# Side-chain swaps in a minibinder against a Comamonadaceae carbonic anhydrase

The target is a carbonic anhydrase from Comamonadaceae: MKIIKISAYLFAALSISTSAAGVYAQDMAAPPVKAQTKAILAVVKHYSAAIACSDVAPDANSIAAMIPYKSFDNREDAKFAVIWHGDIGCLGGSGTSSARIAVVKVGAGDSFYVSPSESSPQVDEGLPRYVEKVVGATADSITVDVRDYGDKDANCCPSLRKRLTLRQSAKGNWAVVSTKPLPPAQY

The starting design is a minibinder of 69 residues: GLPTIESLEIYLNPKVPKKEVDKVPNIPPPVQMLIHKIAEEYMKAGGSLNDPEVRKKIAKEVYEEIQAQ

The predicted pose of the binder on its target:
């Protein structure tokens, strides 16, 4: 019935009134960001634990909000890339763990879920073994700081630091589209 | 399981071939990243990974950090 209130948004030529829209806006609002973050981390934790050993549960800093979930109207478009580390397939060595991507979307009833067709292991991540920081995102890209090996590095001790921007293709694979060197670690 | 000090010393040894280091079990990514950080501190202080006493010190510090909260 708050079409009556065809609120100032729909009837912009009319007086701006939000009184009746308050109830409907609340029912259509996205959950608070803290609740979204908790849900995103929970589904990635379950996903990674199901397919990998030695996985690291991600934290809020591991989330790249590519298309933030702001309202019911954009729920189906909302998209988050979440960096996690793990040994997919449990191959059992220190060298078989790597940085991975889980793509999280929002479905009916504000359900958060991992999109497997856009996530490791079905897609190529385009990442080196170590991601140290998620820097930012756009609707089709993420920017991360990584560690990688120089030619003479010992295995313990990747000296190269880089800032990468990765773009997600229509098929869900990721490719590096920009590399910026950062000051290297001393070893 | 937790890595052992011996397994951490193998991981740290630059003379061990990479394919053998990659087989060292029970060194998950957060421990690997902790090793990166602590080893860098020892190298800044003038240490060398070719010195087995430096590797032992790094391994012990990593091991203690894993056990501590």
């Amino acid at each position: 019935m708050k079409i009556i209130k065809i609120s100032a948004y729909l009837f912009a030529a009319l007086s701006i009134s939000t009184s009746a829209a308050g109830v409907y806006a609340q029912d259509m609002a996205a959950p608070p960001v803290k609740a979204q973050t908790k849900a995103i981390l929970a589904v990635v934790k379950h996903y990674s634990a199901a397919i990998a050993c030695s996985d690291v549960a991600p934290d809020a800093n591991s989330i790249a909000a590519m298309i933030p979930y702001k309202s019911f109207d954009n729920r189906e478009d909302a998209k988050f890339a979440v960096i996690w580390h793990g040994d997919i397939g449990c191959l059992g060595g220190s060298g078989t763990s790597s940085a991975r991507i889980a793509v999280v979307k929002v479905g009916a009833g504000d359900s958060f879920y991992v999109s497997p067709s856009e996530s490791s292991p079905q897609v190529d991540e385009g990442l080196p073994r170590y991601v140290e920081k998620v820097v930012g995102a756009t609707a089709d890209s993420i920017t991360v700081d990584v560690r990688d090996y120089g030619d003479k590095d010992a295995n313990c001790c990747p000296s190269l630091r880089k800032r990468l921007t990765l773009r997600q293709s229509a098929k869900g694979n990721w490719a590096v589209v920009s590399t910026k060197p950062l000051p290297p670690a001393q070893y | 399981g937790l890595p052992t000090i011996e397994s951490l010393e193998i991981y740290l040894n630059p003379k061990v071939p990479k394919k053998e280091v990659d087989k060292v079990p029970n060194i998950p990514p957060p421990v690997q990243m902790l090793i990166h950080k602590i080893a860098e501190e020892y190298m800044k202080a003038g240490g060398s990974l070719n010195d087995p006493e430096v590797r032992k010190k790094i391994a012990k510090e990593v091991y203690e950090e894993i056990q501590a909260q």

The site consists mostly of target loops, with strands contributing residues such as H85 and R147. The binder's first two helices meet the target around S94, N155 and C156. Its third helix runs from the target's V56 and H85, past Y130 and P158, to Y187.

All structures and outcomes here are computed, and none has been measured experimentally. Each trial makes one swap in the baseline, meaning the best design so far, and is compared with it.

## Trial 1: N13->D

The binder's N13 sits in a loop and has no lasting contact with the target. Aspartate keeps its shape but adds a negative charge.

The variant ranks worse. D13 also finds no partner, but the binder's Q32, M33 and H36 lose their packing against target Y130, while contacts appear with target V56, A154 and C157. The cost may therefore be indirect, through a shift in how helix 3 sits.

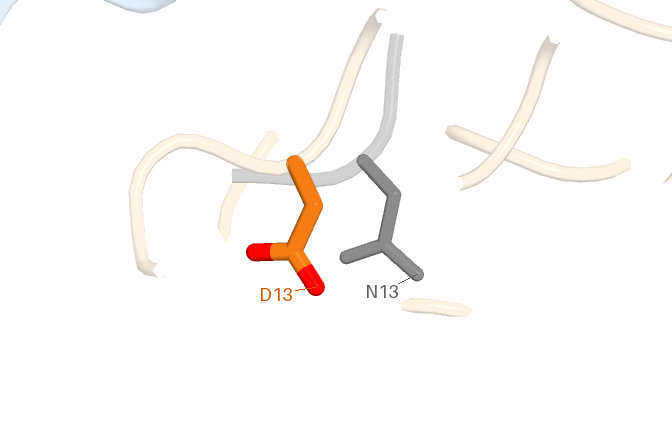
The N13->D swap, with the old side chain gray and the new one orange; target residues, blue in close-ups, are too distant to be drawn here. Only one of the repeated predictions is pictured each time, with dashes for its possible hydrogen bonds; the text counts only contacts that most of the models share.

## Trial 2: P28->V

P28, in the binder loop before helix 3, only grazes target S54. The swap exchanges its ring for a branched side chain.

The predicted effect is negative. Valine grazes the same serine, so the contacts do not explain the result. Proline's restricted backbone may help set up the start of the helix.

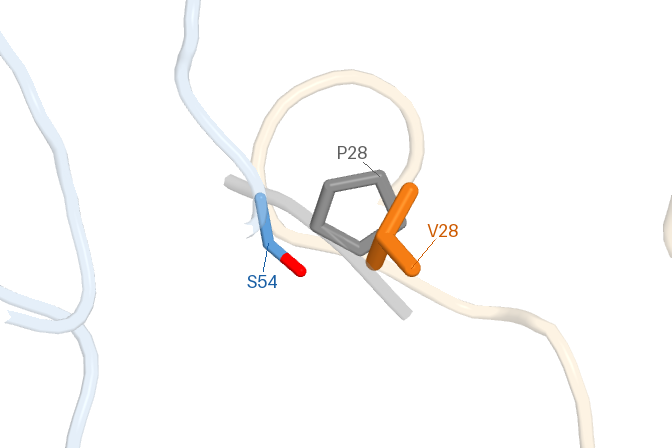
P28->V beside target S54.

## Trial 3: P29->H

At the start of helix 3, the binder's P29 rests against target V56, H85 and S97. Histidine brings a larger, polar ring.

This swap is predicted to be tolerated, ranking about the same, and the baseline stays. H29 leaves V56 but reaches target S98, R129 and Y130 and hydrogen-bonds to the S97 backbone. Meanwhile, binder D22 loses its salt bridge to R129 and its backbone hydrogen bond to target G95. The gains and losses plausibly cancel.

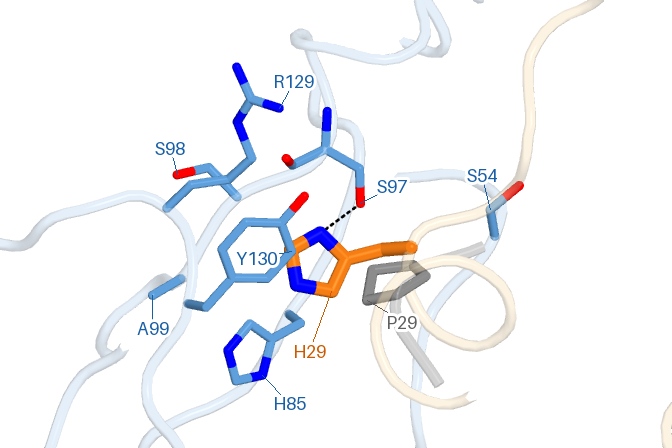
P29->H among target residues including H85, S97, R129 and Y130.

## Trial 4: D22->E

D22, in binder helix 2, forms backbone hydrogen bonds with target S94 and G95 and a salt bridge with R129. Glutamate carries the same charge one carbon farther out.

Predicted affinity is lower. E22 holds no steady contact with the target, which suggests that this spot depends on aspartate's short reach as well as its charge.

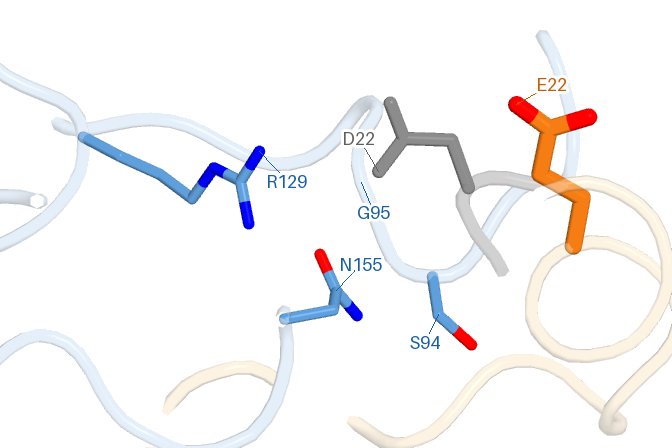
D22->E with target S94, G95, R129 and N155.

## Trial 5: E40->S

The binder's E40, in helix 3, forms a salt bridge with target R147, lies against A185 and Y187, and hydrogen-bonds to the Q186 backbone. Serine is short and neutral.

The design ranks far worse, and the prediction cannot place it reliably on the target. There are no new contacts to interpret, but serine presumably lacks both the reach and the charge for glutamate's interactions.

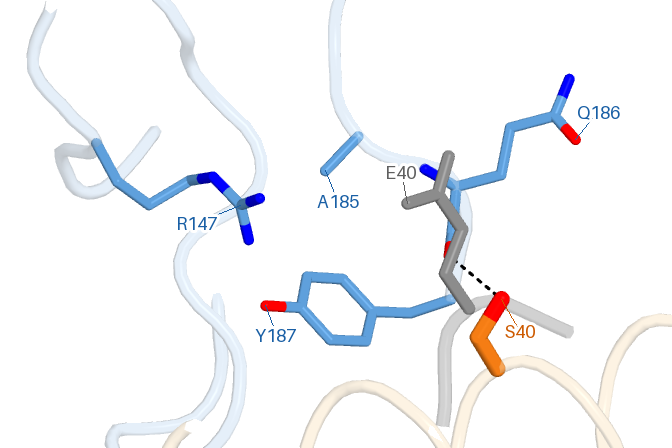
E40->S with target R147, A185, Q186 and Y187.

## Trial 6: H36->S

Midway along helix 3, binder H36 lies against target Y130 and P158, and its backbone hydrogen-bonds to Y187. Serine removes the ring.

The swap is predicted to be very damaging. S36 makes a hydrogen bond to the backbone of target C156, but the old contacts vanish, as does the salt bridge from binder E40 to target R147. A side chain this small probably leaves the space beside Y130 and P158 unfilled.

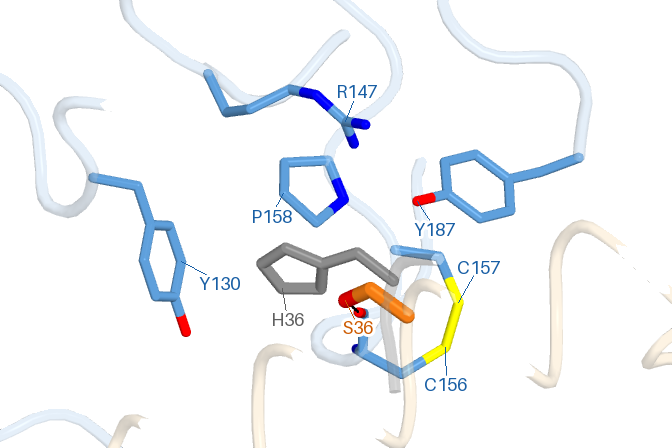
H36->S among target residues including Y130, R147, C156 and P158.

## Trial 7: L12->R

L12, in binder helix 1, makes a nonpolar contact with target C156. Arginine puts a long, positively charged side chain in its place.

Predicted affinity is far lower, and no dependable bound arrangement emerges. A likely reason is that arginine must shed water to approach the cysteine, which offers little in return.

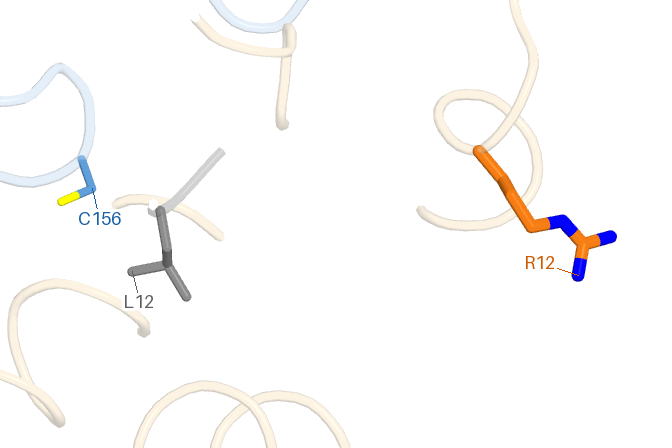
L12->R near target C156, with the variant laid onto the earlier design's pose.

## Trial 8: E40->M

Methionine replaces binder E40, the partner of target R147 and neighbor of Y187, keeping a similar length without the charge.

The predicted effect is strongly negative, and the binder's position becomes uncertain. Taken with the serine result, this suggests that length alone is insufficient and that the carboxylate matters.

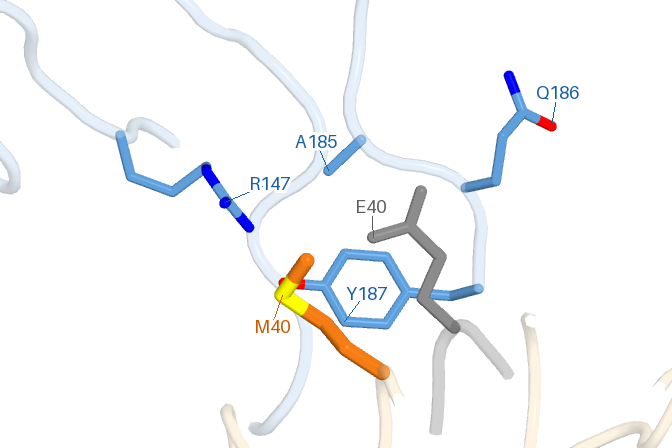
E40->M beside target R147 and the stretch from A185 to Y187.

## Trial 9: M33->F

The binder's M33, in helix 3, touches the rings of target H85 and Y130. Phenylalanine trades its flexible chain for an aromatic ring.

The variant ranks far better and becomes the baseline, so F33 is carried forward. It touches the same target residues, so the gain probably lies in the quality of fit. A flat ring can offer aromatic neighbors a broad surface while giving up less freedom on binding.

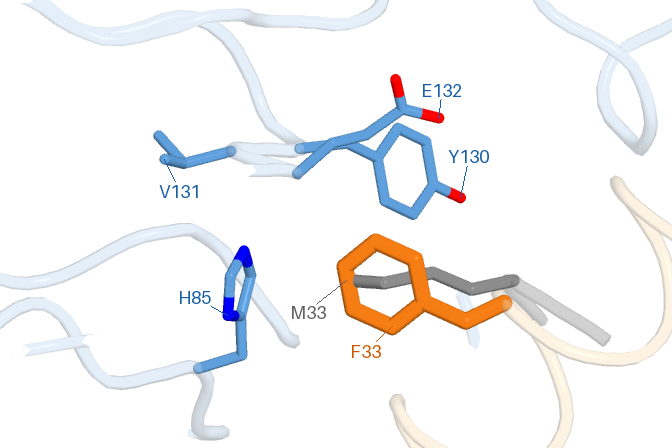
M33->F with target H85, Y130, V131 and E132.

## Trial 10: P30->D

In the new baseline, binder P30 sits in the first turn of helix 3 against target D55 and V56. Aspartate introduces a negative charge.

This is predicted to destabilize the complex. D30 keeps the V56 contact but loses D55. Binder P29 gains contacts with target S54 and V56, while binder K18 loses a hydrogen bond to the backbone of target D153. Repulsion between D30 and the target's D55 is a plausible cause.

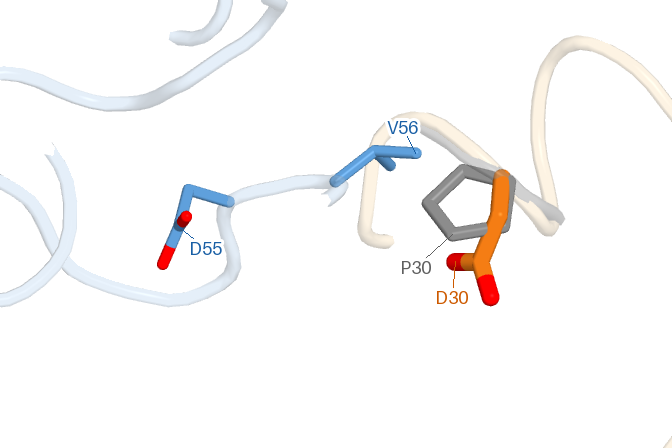
P30->D next to target D55 and V56.

## Trial 11: E40->Y

Binder E40 now forms salt bridges with both target R147 and R161, alongside its contacts from A185 to Y187. Tyrosine offers a ring and a hydroxyl group.

Predicted affinity is much lower, with no trustworthy placement of the binder. A bulky, neutral ring apparently cannot stand in for an acid beside these arginines.

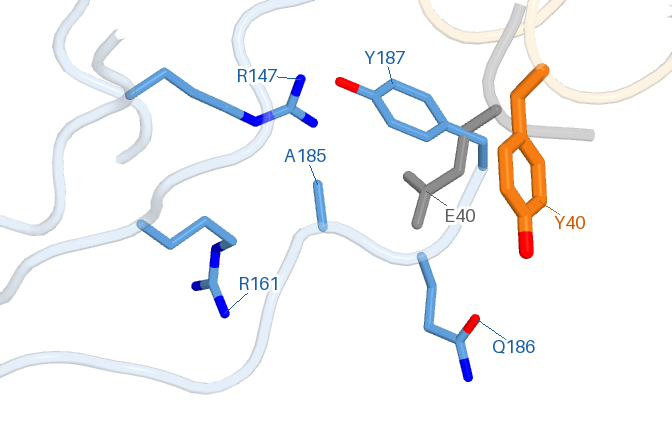
E40->Y among target residues including R147, R161 and Y187.

## Trial 12: I35->M

I35, in binder helix 3, only brushes target C156. Methionine is also nonpolar, but longer and unbranched.

The design ranks far worse, and the prediction settles on no clear complex. So slight a contact does not explain so large a drop. Isoleucine may instead support the packing of the binder's own helices.

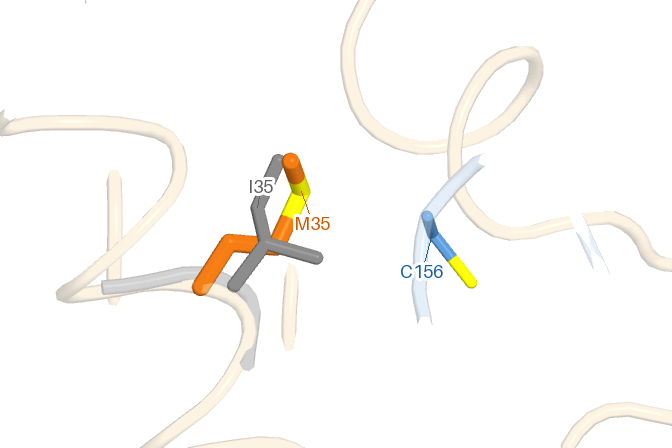
I35->M near target C156.

## Trial 13: H36->E

Binder H36 still covers target Y130 and P158. Glutamate has more reach than the serine tried earlier and is negatively charged.

The swap is predicted to destabilize the complex severely, leaving the bound geometry unresolved. The likely problem is the cost of burying a carboxylate against tyrosine and proline rings.

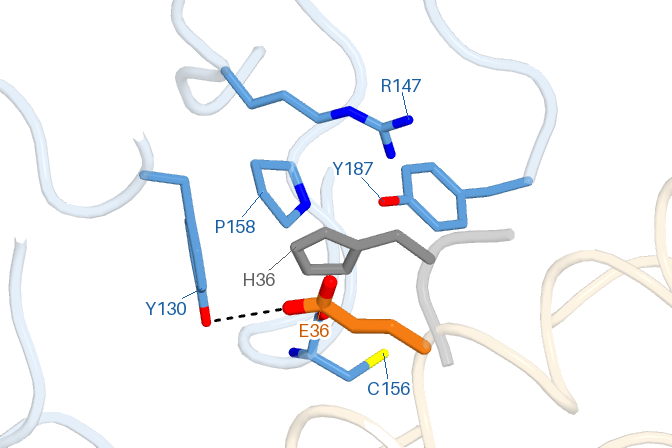
H36->E with target Y130, R147, C156, P158 and Y187.

## Trial 14: E40->R

Arginine reverses the charge of binder E40, which pairs with target R147 and R161.

The predicted effect is strongly negative, and the binder has no convincing position on the target. Repulsion from the target's arginines is a reasonable inference, and it agrees with the large losses for serine, methionine and tyrosine, which also remove the acid.

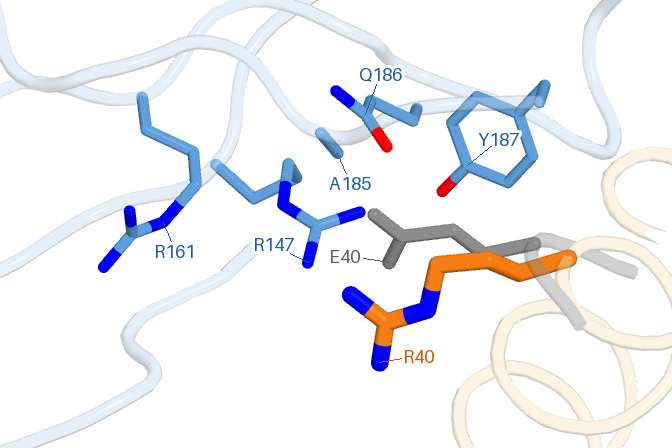
E40->R with target R147, R161, A185, Q186 and Y187.

## Trial 15: K23->D

K23, in binder helix 2, makes only glancing contact with target G93 and S94. Aspartate shortens the side chain and reverses its charge.

This variant ranks far worse. D23 has no lasting target contact. Farther away, binder H36 loses its hydrogen bond to target Y187, and binder E40 loses its links to target R161 and the Q186 backbone. An acid next to the binder's D22 may disturb helix 2 and shift the whole binder, though the contacts do not establish this.

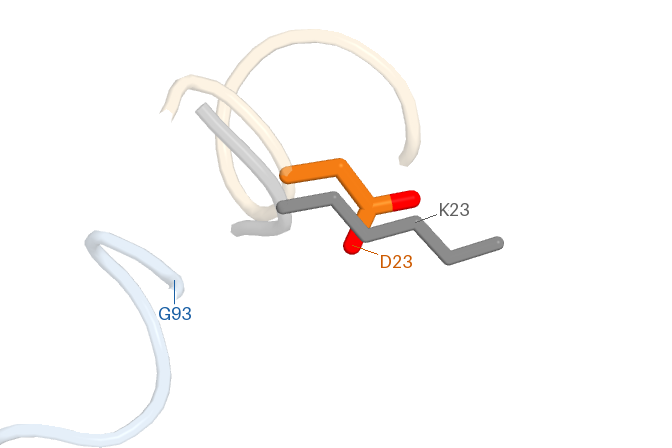
K23->D near target G93.

## Trial 16: P28->L

In the current baseline, the binder's loop residue P28 rests against target D55. Leucine is larger and frees the backbone.

The swap is predicted to be highly damaging. L28 merely skims target S54. Binder D22 loses its bonds to target G95 and R129, while binder K18 loses its bond to target D153 and sits near the like-charged R129. Binder P29 does gain a contact with target V56. As with valine, the loss of proline's rigidity is a likely cause.

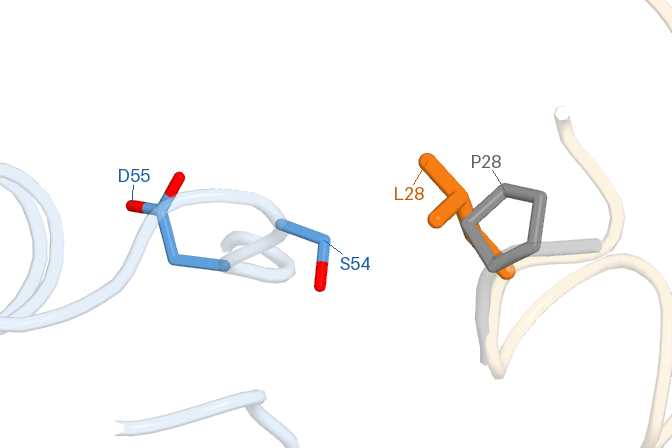
P28->L beside target S54 and D55.

## Trial 17: H36->M

Methionine, flexible and nonpolar, replaces binder H36 where it meets target Y130 and P158.

The variant ranks better and becomes the baseline. M36 keeps those contacts and the backbone hydrogen bond to target Y187, and it also lies against target R147. Read alongside serine and glutamate, this suggests a preference for an uncharged side chain large enough to fill the space.

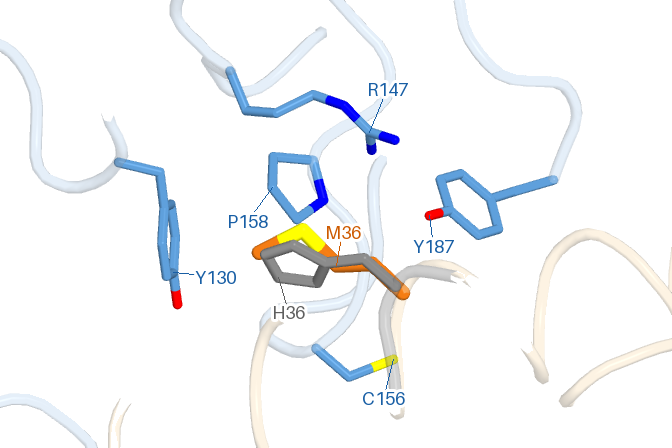
H36->M with target Y130, R147, C156, P158 and Y187.

## The final design: M33->F and H36->M

The best design carries M33->F and H36->M. It ranks far better than the start, and its interface is predicted with confidence.

Its sequence is: GLPTIESLEIYLNPKVPKKEVDKVPNIPPPVQFLIMKIAEEYMKAGGSLNDPEVRKKIAKEVYEEIQAQ

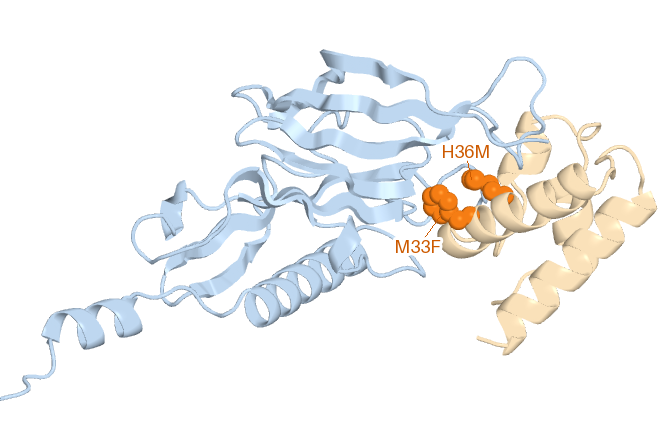
The whole final complex, with the target pale blue, the binder pale orange, and the side chains from M33->F and H36->M as orange spheres.

## What this target wants from a binder

The predictions favor a nonpolar face on binder helix 3, with an aromatic ring at position 33 against target H85 and Y130, and a long, uncharged side chain at 36 against target Y130, R147 and P158. Serine or glutamate at 36 is strongly disfavored.

At binder position 40, they favor glutamate over every replacement tried. Its salt bridges are absent from the final model, however, where it still contacts target A185, Q186 and Y187, so charge pairing may be only part of the reason.

Elsewhere on the binder, the predictions favor leucine at 12 against target C156, the short aspartate at 22 beside target R129, and prolines at 28 and 30, while position 29 tolerates histidine. They disfavor new acids at 13, 23 and 30, arginine at 12, and methionine at 35. Several of these positions have little contact with the target, so a sparse contact is no assurance that a residue is free to change.